Engineer: What is the target here? I have a halobacterial output domain-containing protein from Natronolimnobius, a genus of salt-loving archaea, and this chain may be only one domain of it.
Target sequence: MPDITSRKTDRLVVIDTDIGHSLYYDPGRGTYHSWYDSEAYEPITTRLLVGVATALETEIADLEALGDHINPDALNALCTHWGAESRTVSGSVSFRYERCQITVDADGEIIIDPRDEVPL
The binder is a nanobody, a single antibody domain. Both chains are numbered sequentially as shown.
Starting binder sequence: EVQLVESGGGVVQPGGSLRLSCVASRITSNLPAMAWYRQTPGNQRDWLATIFRGGRTRYADSVKGRFTVSRDNAKNTVYLQMNSLRPEDTALYYCRDFPHNYWGQGTLVTVSS

Co-folded model of the target and the binder:
């Protein structure tokens, strides 16, 4: 049977990260993608920080604090809740951080769009 | 809200060693990624090292090989082992909670002959 994860990433550029999980760049959209699973040691907020730092070619130490833009504990708790429920849960949260548009989906996908967009 | 308290600073001769501690209190979960910074008067805080929850580390070039960051999750504590200290390491040392913007009060390290 084909690997569903492999199909999702067929056109994506793999980027190794400091936390041992890959980040995937989509050159067609200019976006970065990560998927979390139940085996992650690092909370989703750390994965997001590493992803943004990678997309901006800088260190997480140089980023603005995520807590100035969204409550990190609330985001972690929401994602923990989504992961504990069946895959029938749907939803997403979106916000701006470091000139990136961030989307976190209930299906475990983190999308980082570093293109500088006009505020909504 | 989390409180971070640094300790272990002091006066040491060049070539000496110190071990700094950063203890978190009022925390409801394990410490996330944590970092050490230092600051000299009139300057911005300089990043030194990061340690992730899973134990992976990164270091600034200026301290690589001399400083080692570690963590004890059972004690909600992060350490900075500083070896081969130099006068330019004299600074106020801070720890920081990622992804929050929580900082401690700092612990002073003075390296002088």
């Amino acid at each position: 049977m084909p690997d569903i994860t492999s199909r999702k990433t067929d056109r994506l550029v793999v980027i190794d990260t400091d936390i041992g999980h890959s980040l995937y760049y989509d050159p067609g959209r200019g976006t970065y993608h990560s998927w979390y699973d139940s085996e992650a040691y690092e909370p989703i907020t750390t994965r997001l920080l590493v992803g943004v730092a990678t997309a901006l070619e800088t260190e997480i130490a140089d980023l603005e604090a995520l807590g100035d833009h969204i409550n990190p504990d609330a985001l972690n708790a929401l994602c923990t809740h989504w992961g504990a429920e069946s895959r029938t849960v749907s939803g997403s949260v979106s916000f701006r951080y470091e000139r990136c548009q961030i989307t976190v989906d209930a299906d475990g996908e983190i999308i980082i769009d570093p293109r500088d967009e006009v505020p909504l | 809200e989390v409180q971070l308290v640094e300790s272990g600073g002091g006066v040491v001769q060049p070539g000496g060693s110190l071990r700094l501690s950063c203890v978190a209190s009022r925390i409801t979960s394990n410490l996330p990624a944590m970092a050490w910074y230092r600051q000299t008067p009139g300057n911005q805080r300089d990043w030194l090292a990061t340690i992730f929850r899973g134990g992976r580390t990164r270091y600034a070039d200026s301290v690589k090989g001399r400083f080692t960051v570690s963590r004890d999750n059972a004690k909600n504590t992060v350490y900075l082992q500083m070896n081969s200290l130099r006068p330019e390491d004299t600074a106020l040392y801070y720890c920081r909670d990622f992804p929050h913007n929580y900082w401690g009060q700092g612990t002073l390290v003075t390296v002088s002959s």

Analyst: The site mixes greasy and acidic ground. The target's helices supply Thr45, Thr46, Leu49, Val50, Ile60, Ala61, Leu66, Gly67, Pro72 and Asp73, while its loops add Asp18, Ile19, Glu42, Pro43, Glu59 and Ala65. In the starting model, the binder's second loop covers the Asp18 to Pro43 side and its third loop reaches Ala65, Gly67 and Asp73. All of this, structures and binding effects alike, comes from a prediction model; none of it was measured in a laboratory.

Engineer: The starting design is the first incumbent, then. The first step makes three replacements: arginine 53 to lysine, glycine 54 to aspartate and asparagine 101 to leucine. Binder Arg53 and Gly54 both hydrogen-bond through their backbones to the target's Glu42, Arg53 also touches Pro43, and Asn101 rests against Ala65. Should we expect the binder to improve?

Analyst: No, a large decline is expected, and the incumbent stays. The model finds no reliable placement for the new residues. Aspartate 54 would bring negative charge close to the target's Glu42, which may contribute, but the three replacements can't be separated.

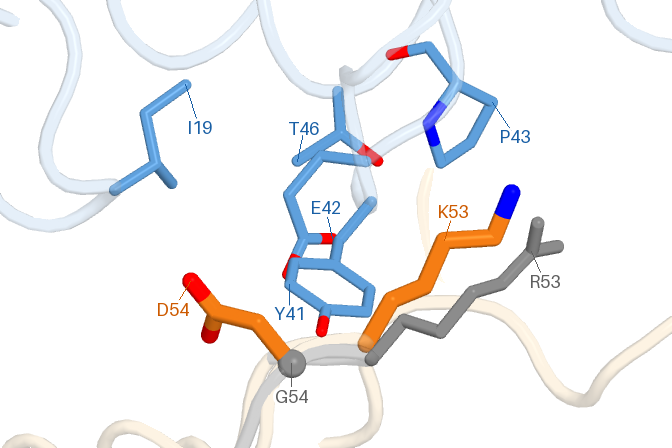
Arginine 53 to lysine and glycine 54 to aspartate, laid onto the earlier design's pose, with old side chains gray, new ones orange and target residues, including Glu42 and Pro43, blue. In every panel, a dashed line is a polar contact in that particular model; a bond that most other predictions lack is treated as absent in the text.

Engineer: The next step, on the same incumbent, changes phenylalanine 52 to isoleucine, arginine 53 to phenylalanine and arginine 58 to isoleucine. Phe52 lies across the target's Asp18, Ile19, Thr46, Val50 and Ile60. Arg53 has the Glu42 and Pro43 contacts, and Arg58 forms a salt bridge with Asp18 and Glu59. Any binding benefit?

Analyst: None is predicted; the trio is a heavy liability, and the incumbent holds. No trustworthy pose emerges. Isoleucine 58 cannot pair with the two acids, a plausible part of the loss, though not one this step isolates.

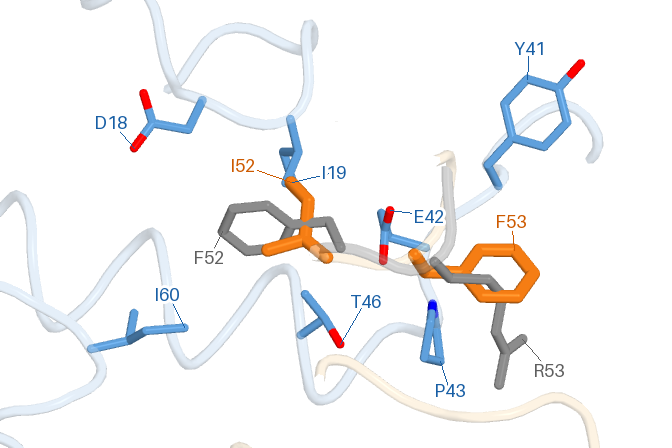
Phenylalanine 52 to isoleucine and arginine 53 to phenylalanine, laid onto the earlier design's pose near target residues Ile19, Glu42, Pro43, Thr46 and Ile60.

Engineer: Now a single replacement in the first loop: proline 32 to leucine. Pro32 has no steady contact with the target in the incumbent. Where does the variant land relative to it?

Analyst: Far below it, by prediction, so the incumbent is unchanged. Leucine 32 gets no dependable position, and the contacts don't explain so large a drop.

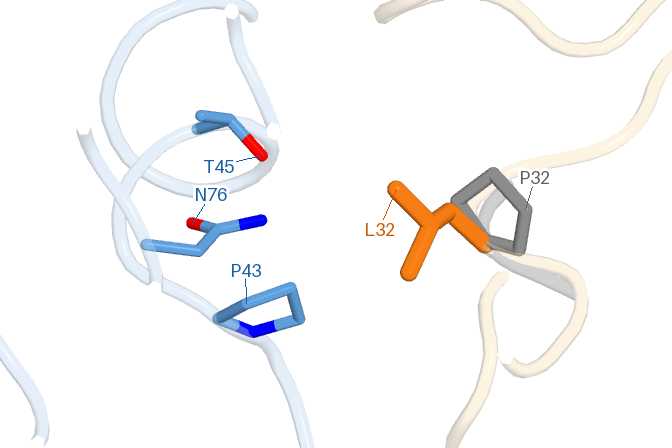
Proline 32 to leucine, with target residues Pro43, Thr45 and Asn76.

Engineer: Next come alanine 33 to glutamate, arginine 56 to glutamine and proline 99 to glutamine, together. Ala33 only grazes the target's Thr46, and Arg56 lies along Ile19. Pro99 shares a backbone-to-backbone hydrogen bond with Gly67 and sits against Pro72. Does the variant gain or lose affinity?

Analyst: It is predicted to lose a great deal, and the incumbent survives. None of the three new side chains is placed with confidence. The step swaps a positive charge for a neutral group and adds a negative one near an acidic site, which may hurt, but blame can't be divided.

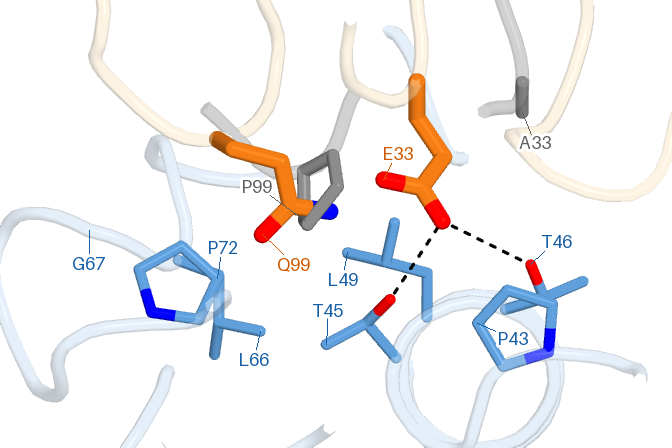
Proline 99 to glutamine and alanine 33 to glutamate, with target residues Thr46, Leu49, Gly67 and Pro72.

Engineer: The following step replaces only arginine 58 with isoleucine. The arginine has its salt bridge to the target's Asp18 and Glu59 and also lies against Asp18. What does the change do to binding?

Analyst: It severely impairs binding in the prediction, leaving the incumbent in place. No secure pose is found. Here the replacement stands alone, so the likely reason is clearer: an uncharged side chain cannot answer two acids.

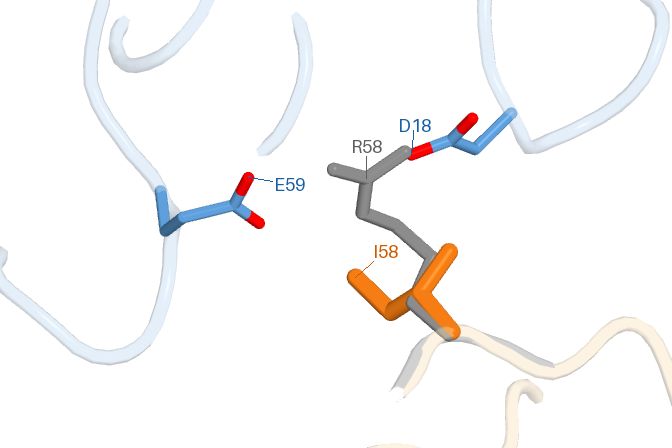
Arginine 58 to isoleucine, laid onto the earlier design's pose beside target residues Asp18 and Glu59.

Engineer: Three more together: phenylalanine 52 to glutamine, arginine 58 to alanine and phenylalanine 98 to tryptophan. Phe52 and Arg58 have the contacts already described, and Phe98 covers the target's Ile60 and Ala61. Helps, hurts, or neutral?

Analyst: Hurts, badly, according to the model, and the incumbent remains. The interface isn't confidently resolved. Losing the charge at 58 fits the previous result, but the step says nothing separate about glutamine 52 or tryptophan 98.

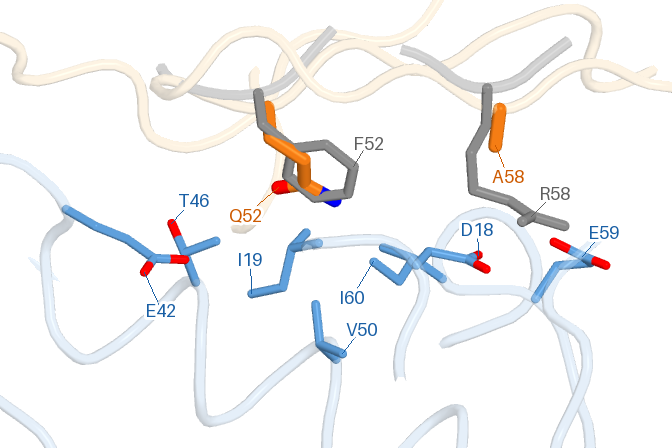
Phenylalanine 52 to glutamine and arginine 58 to alanine, with target residues Asp18, Thr46, Val50, Glu59 and Ile60.

Engineer: Arginine 58 again, this time to leucine, against the same incumbent and the same two acids. Should we expect improvement?

Analyst: No, a steep decline is predicted, and the incumbent stands. This time there is a pose to read. Leucine 58 still lies against the target's Asp18, but the salt bridge is gone, and binder Phe52 no longer touches Asp18. Contact alone apparently doesn't replace the charge.

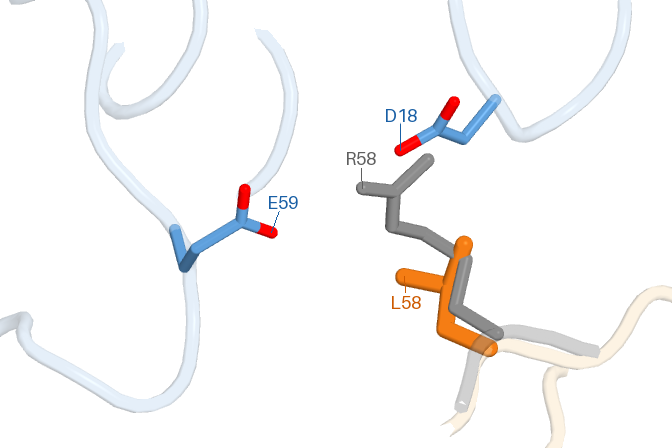
Arginine 58 to leucine, with target residues Asp18 and Glu59.

Engineer: The next step takes asparagine 101 to leucine by itself. Asn101 is in the third loop, resting against the target's Ala65. Is there any benefit?

Analyst: No; it is a serious predicted liability, and the incumbent keeps its place. The model gives leucine 101 no firm position. A bulkier side chain may fit poorly there, though without a clear pose that is tentative.

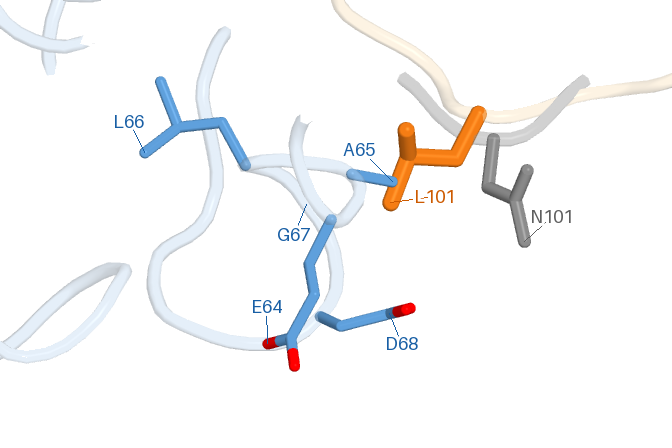
Asparagine 101 to leucine, laid onto the earlier design's pose near target residues Ala65, Leu66 and Gly67.

Engineer: One residue earlier, histidine 100 to valine. His100 hydrogen-bonds to the target's Asp73 and touches both Pro72 and Asp73. Where does this variant land?

Analyst: Far below the incumbent, which is retained, in the computed ranking. No settled contacts are seen for valine 100. Its side chain cannot hydrogen-bond to Asp73, a likely cause of the loss.

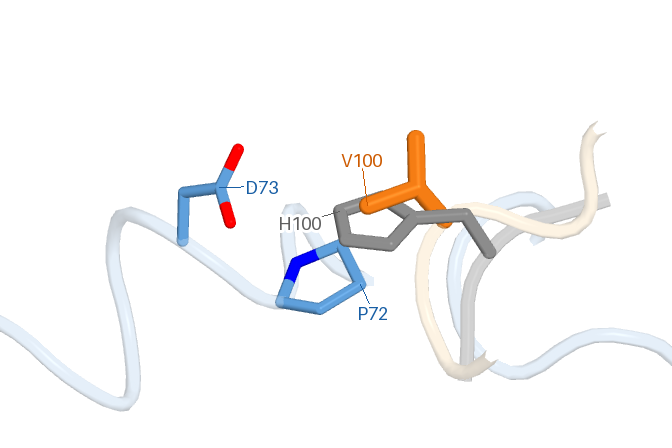
Histidine 100 to valine, laid onto the earlier design's pose beside target residues Pro72 and Asp73.

Engineer: Glycine 54 to asparagine is next. The glycine's contribution is its backbone hydrogen bond to the target's Glu42. Is affinity gained or lost?

Analyst: Neither; predicted affinity is about the same, and the incumbent isn't replaced. Asparagine 54 keeps the backbone bond, adds a side-chain hydrogen bond to the backbone of Asp18 and touches Tyr41. Binder Arg58 also gains contact with Glu59, while Arg56 loses Ile19. The gains and the loss may roughly cancel.

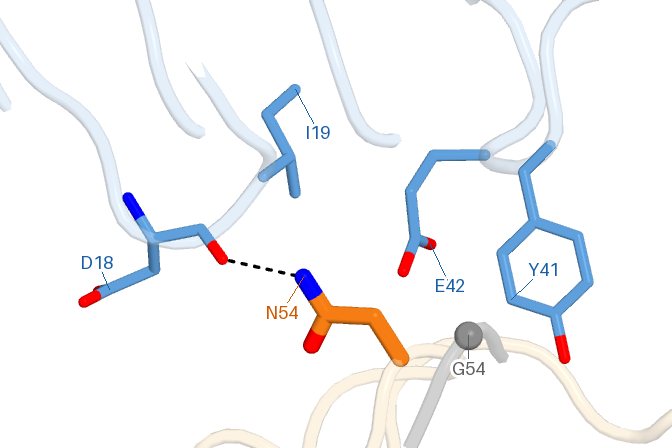
Glycine 54 to asparagine, with target residues Asp18, Ile19, Tyr41 and Glu42.

Engineer: The step after that changes proline 99 to lysine. In the incumbent, still the starting design, Pro99 pairs by backbone with the target's Gly67 and sits against Pro72. What does lysine do to binding?

Analyst: It sharply impairs it, on the model's account, so the incumbent stays. Lysine 99 has no credible pose. A long, charged side chain probably suits the nonpolar surface around Pro72 poorly.

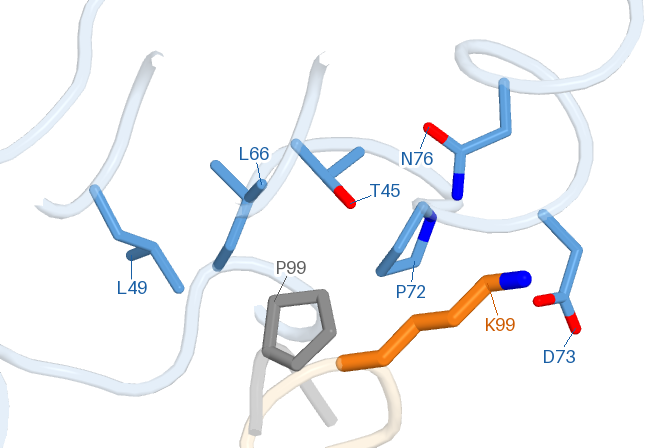
Proline 99 to lysine, laid onto the earlier design's pose near target residues Thr45, Leu49, Leu66 and Pro72.

Engineer: Now threonine 28 to aspartate, asparagine 30 to proline and proline 99 to valine, together. Thr28 and Asn30 have no steady target contact; Pro99 has its usual ones. Helps, hurts, or neutral?

Analyst: Helps, by a plain predicted margin, and this variant becomes the incumbent. Valine 99 keeps the backbone bond to the target's Gly67 and now lies against Thr45, Leu49 and Pro72. Arg56 gains Gly20, while Tyr37 loses its side-chain hydrogen bond to the backbone of Ala61. Valine's greasy contacts are the likeliest source, but aspartate 28 and proline 30, still without steady contacts, can't be ruled out.

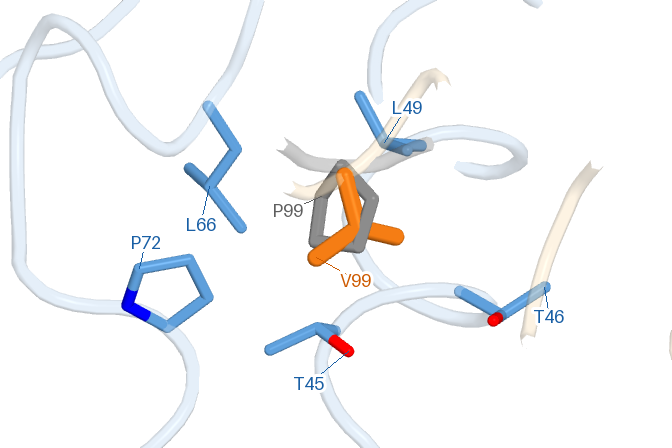
Proline 99 to valine, with target residues Thr45, Thr46, Leu49, Leu66 and Pro72.

Engineer: On that new incumbent, arginine 58 goes to histidine. The arginine still bridges the target's Asp18 and Glu59. Should we expect improvement?

Analyst: No, a large decline is expected, and the incumbent is kept. Histidine 58 hydrogen-bonds to Asp18 and touches it, but the salt bridge disappears. Nearby, Arg53 trades its backbone bond to Glu42 for a side-chain bond to the backbone of Tyr41, and Arg56 leaves Gly20. Histidine is shorter and usually carries less positive charge, so it is probably a weak stand-in.

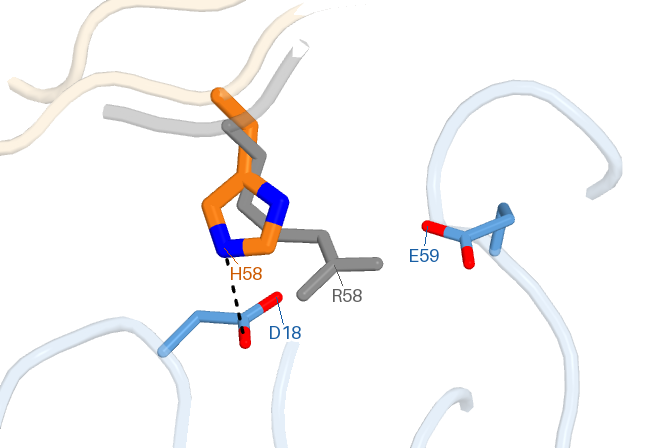
Arginine 58 to histidine, with target residues Asp18 and Glu59.

Engineer: Then phenylalanine 98 to glutamine. The phenylalanine covers the target's Ile60 and Ala61. Any binding benefit?

Analyst: Yes, a plain predicted benefit, and the variant takes over as the incumbent. Glutamine 98 makes only light contact with Leu49, Ile60, Ala61, Ala65 and Leu66, so its own contacts don't explain the gain. Valine 99 adds a backbone-to-backbone hydrogen bond with Leu66, which may be part of it.

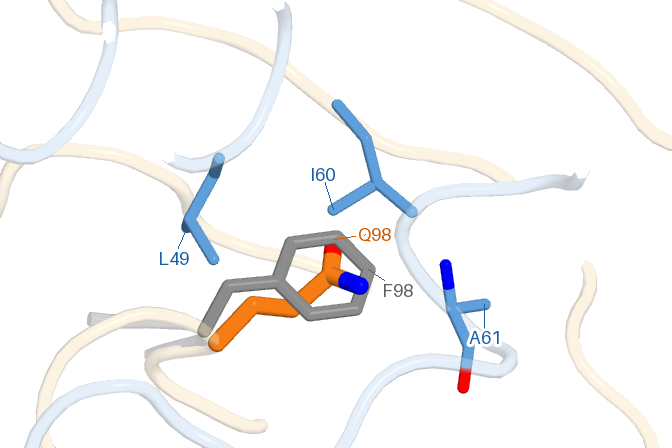
Phenylalanine 98 to glutamine, with target residues Leu49, Ile60 and Ala61.

Engineer: With glutamine 98 and valine 99 carried forward, phenylalanine 52 is replaced by proline. Phe52 now lies against the target's Ile19, Thr46, Val50 and Ile60. Where does the variant land?

Analyst: Far below the incumbent, the model predicts, so nothing is carried forward. Proline 52 touches only Ile19. Arg56 gains a salt bridge and a backbone bond with Asp18, and Ala33 a backbone bond to Thr46, yet these don't compensate. The smaller, non-aromatic side chain probably leaves too much greasy surface uncovered.

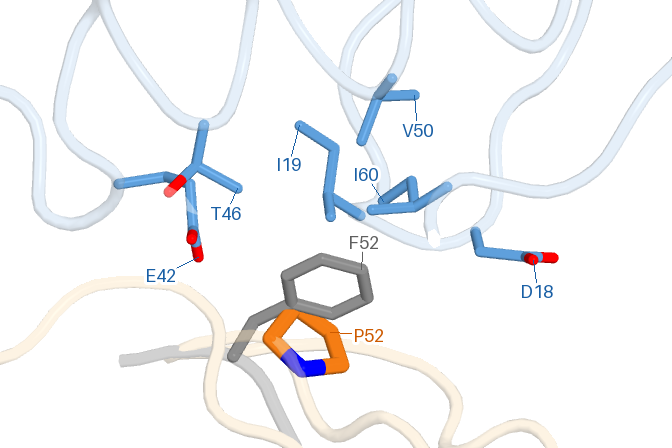
Phenylalanine 52 to proline, with target residues Ile19, Thr46, Val50 and Ile60.

Engineer: Next, arginine 53 to isoleucine, arginine 58 to asparagine and valine 99 to leucine. Arg53 and Arg58 hold their familiar contacts; Val99 touches the target's Thr45 and Pro72 and pairs by backbone with Leu66 and Gly67. Is affinity gained or lost?

Analyst: Lost, by a plain predicted margin, and the incumbent remains. Isoleucine 53 touches Glu42 without the backbone bond, and asparagine 58 keeps only a hydrogen bond to Asp18. Leucine 99 reaches Leu49 and Leu66 as well, but its backbone bond to Leu66 is gone. The missing charge at 58 is a likely contributor, not a proven sole cause.

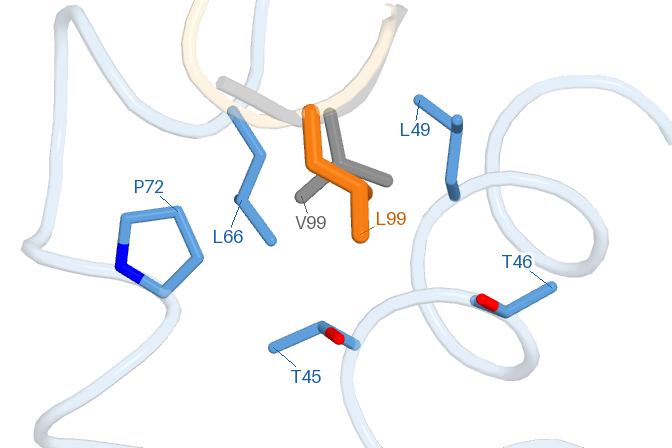
Valine 99 to leucine, with target residues Thr45, Leu49, Leu66 and Pro72.

Engineer: Asparagine 101 returns, now to histidine, with the same Ala65 contact at stake. What does that do?

Analyst: It greatly impairs predicted binding, and the incumbent stands. Histidine 101 has no convincing pose. Like leucine, it is bulkier than asparagine, so limited room is a reasonable, unconfirmed inference.

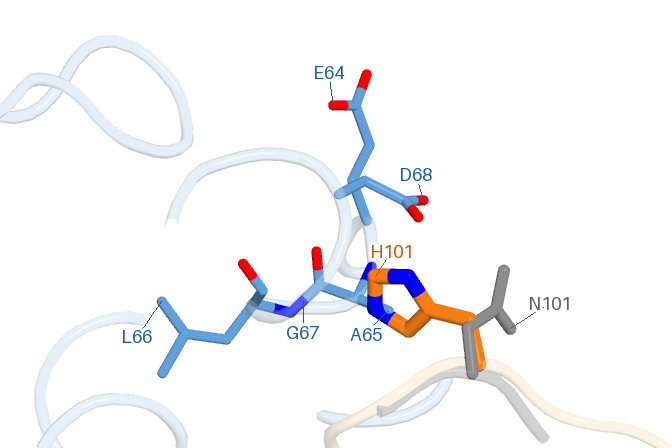
Asparagine 101 to histidine, laid onto the earlier design's pose near target residues Ala65, Leu66 and Gly67.

Engineer: And phenylalanine 52 to tyrosine, glutamine 98 to isoleucine and valine 99 to tyrosine, together? Phe52 covers its greasy patch, Gln98 touches lightly, and Val99 has the contacts just described. Rate it.

Analyst: Hurts, plainly, in the prediction, and the incumbent is kept. Tyrosine 52 retains every Phe52 contact, isoleucine 98 covers the target's Ile60 and Ala61, and tyrosine 99 adds hydrogen bonds to Thr46. Arg56 loses Gly20. The contacts, mostly gains, don't explain the decline.

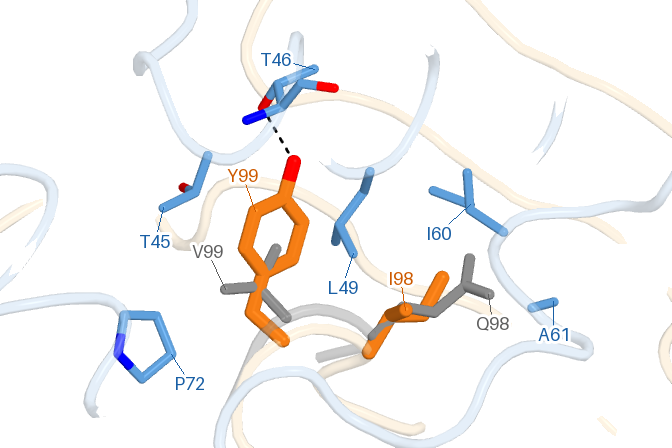
Valine 99 to tyrosine and glutamine 98 to isoleucine, with target residues Thr45, Thr46, Leu49, Ile60 and Ala61.

Engineer: Which design finishes best?

Analyst: The one with aspartate 28, proline 30, glutamine 98 and valine 99, predicted to be far better than the start.
Final binder sequence: EVQLVESGGGVVQPGGSLRLSCVASRIDSPLPAMAWYRQTPGNQRDWLATIFRGGRTRYADSVKGRFTVSRDNAKNTVYLQMNSLRPEDTALYYCRDQVHNYWGQGTLVTVSS

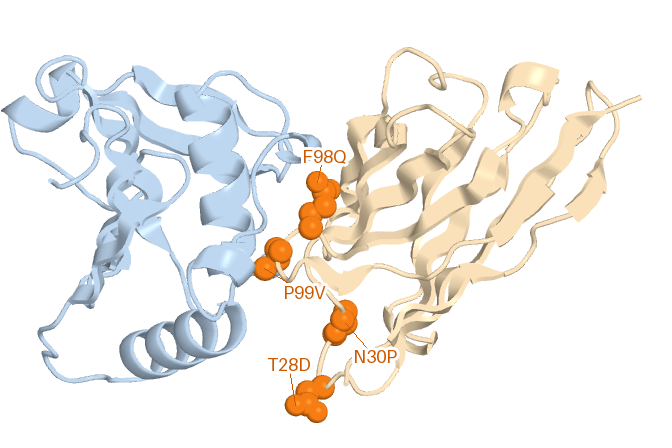
The whole final complex, with the target pale blue, the binder pale orange and the side chains that differ from the start as orange spheres.

Engineer: So what does this target want from a binder?

Analyst: Above all, the predictions favor arginine at 58, facing the target's Asp18 and Glu59. Isoleucine, leucine and histidine each fail there alone, and alanine and asparagine appear only in losing groups. At 52 they favor a broad aromatic side chain over Ile19, Thr46, Val50 and Ile60; proline fails alone, while tyrosine keeps the contacts but was never isolated.

In the third loop, they favor histidine 100 for Asp73 and asparagine 101 beside Ala65, where both bulkier replacements fail. At 99, a compact greasy valine looks best, though it arrived with two other changes; lysine is one to avoid, and leucine and tyrosine lost only in company. Glutamine beats phenylalanine at 98, for reasons the contacts leave open.

Around Glu42, the backbone bonds from 53 and 54 seem worth keeping. Glycine 54 tolerates asparagine, whereas aspartate there is suspect but untested alone. Proline 32 is best left alone, even though its importance isn't explained. More contacts don't guarantee a better prediction: charge matched to the acids, and a good fit elsewhere, appear to matter more.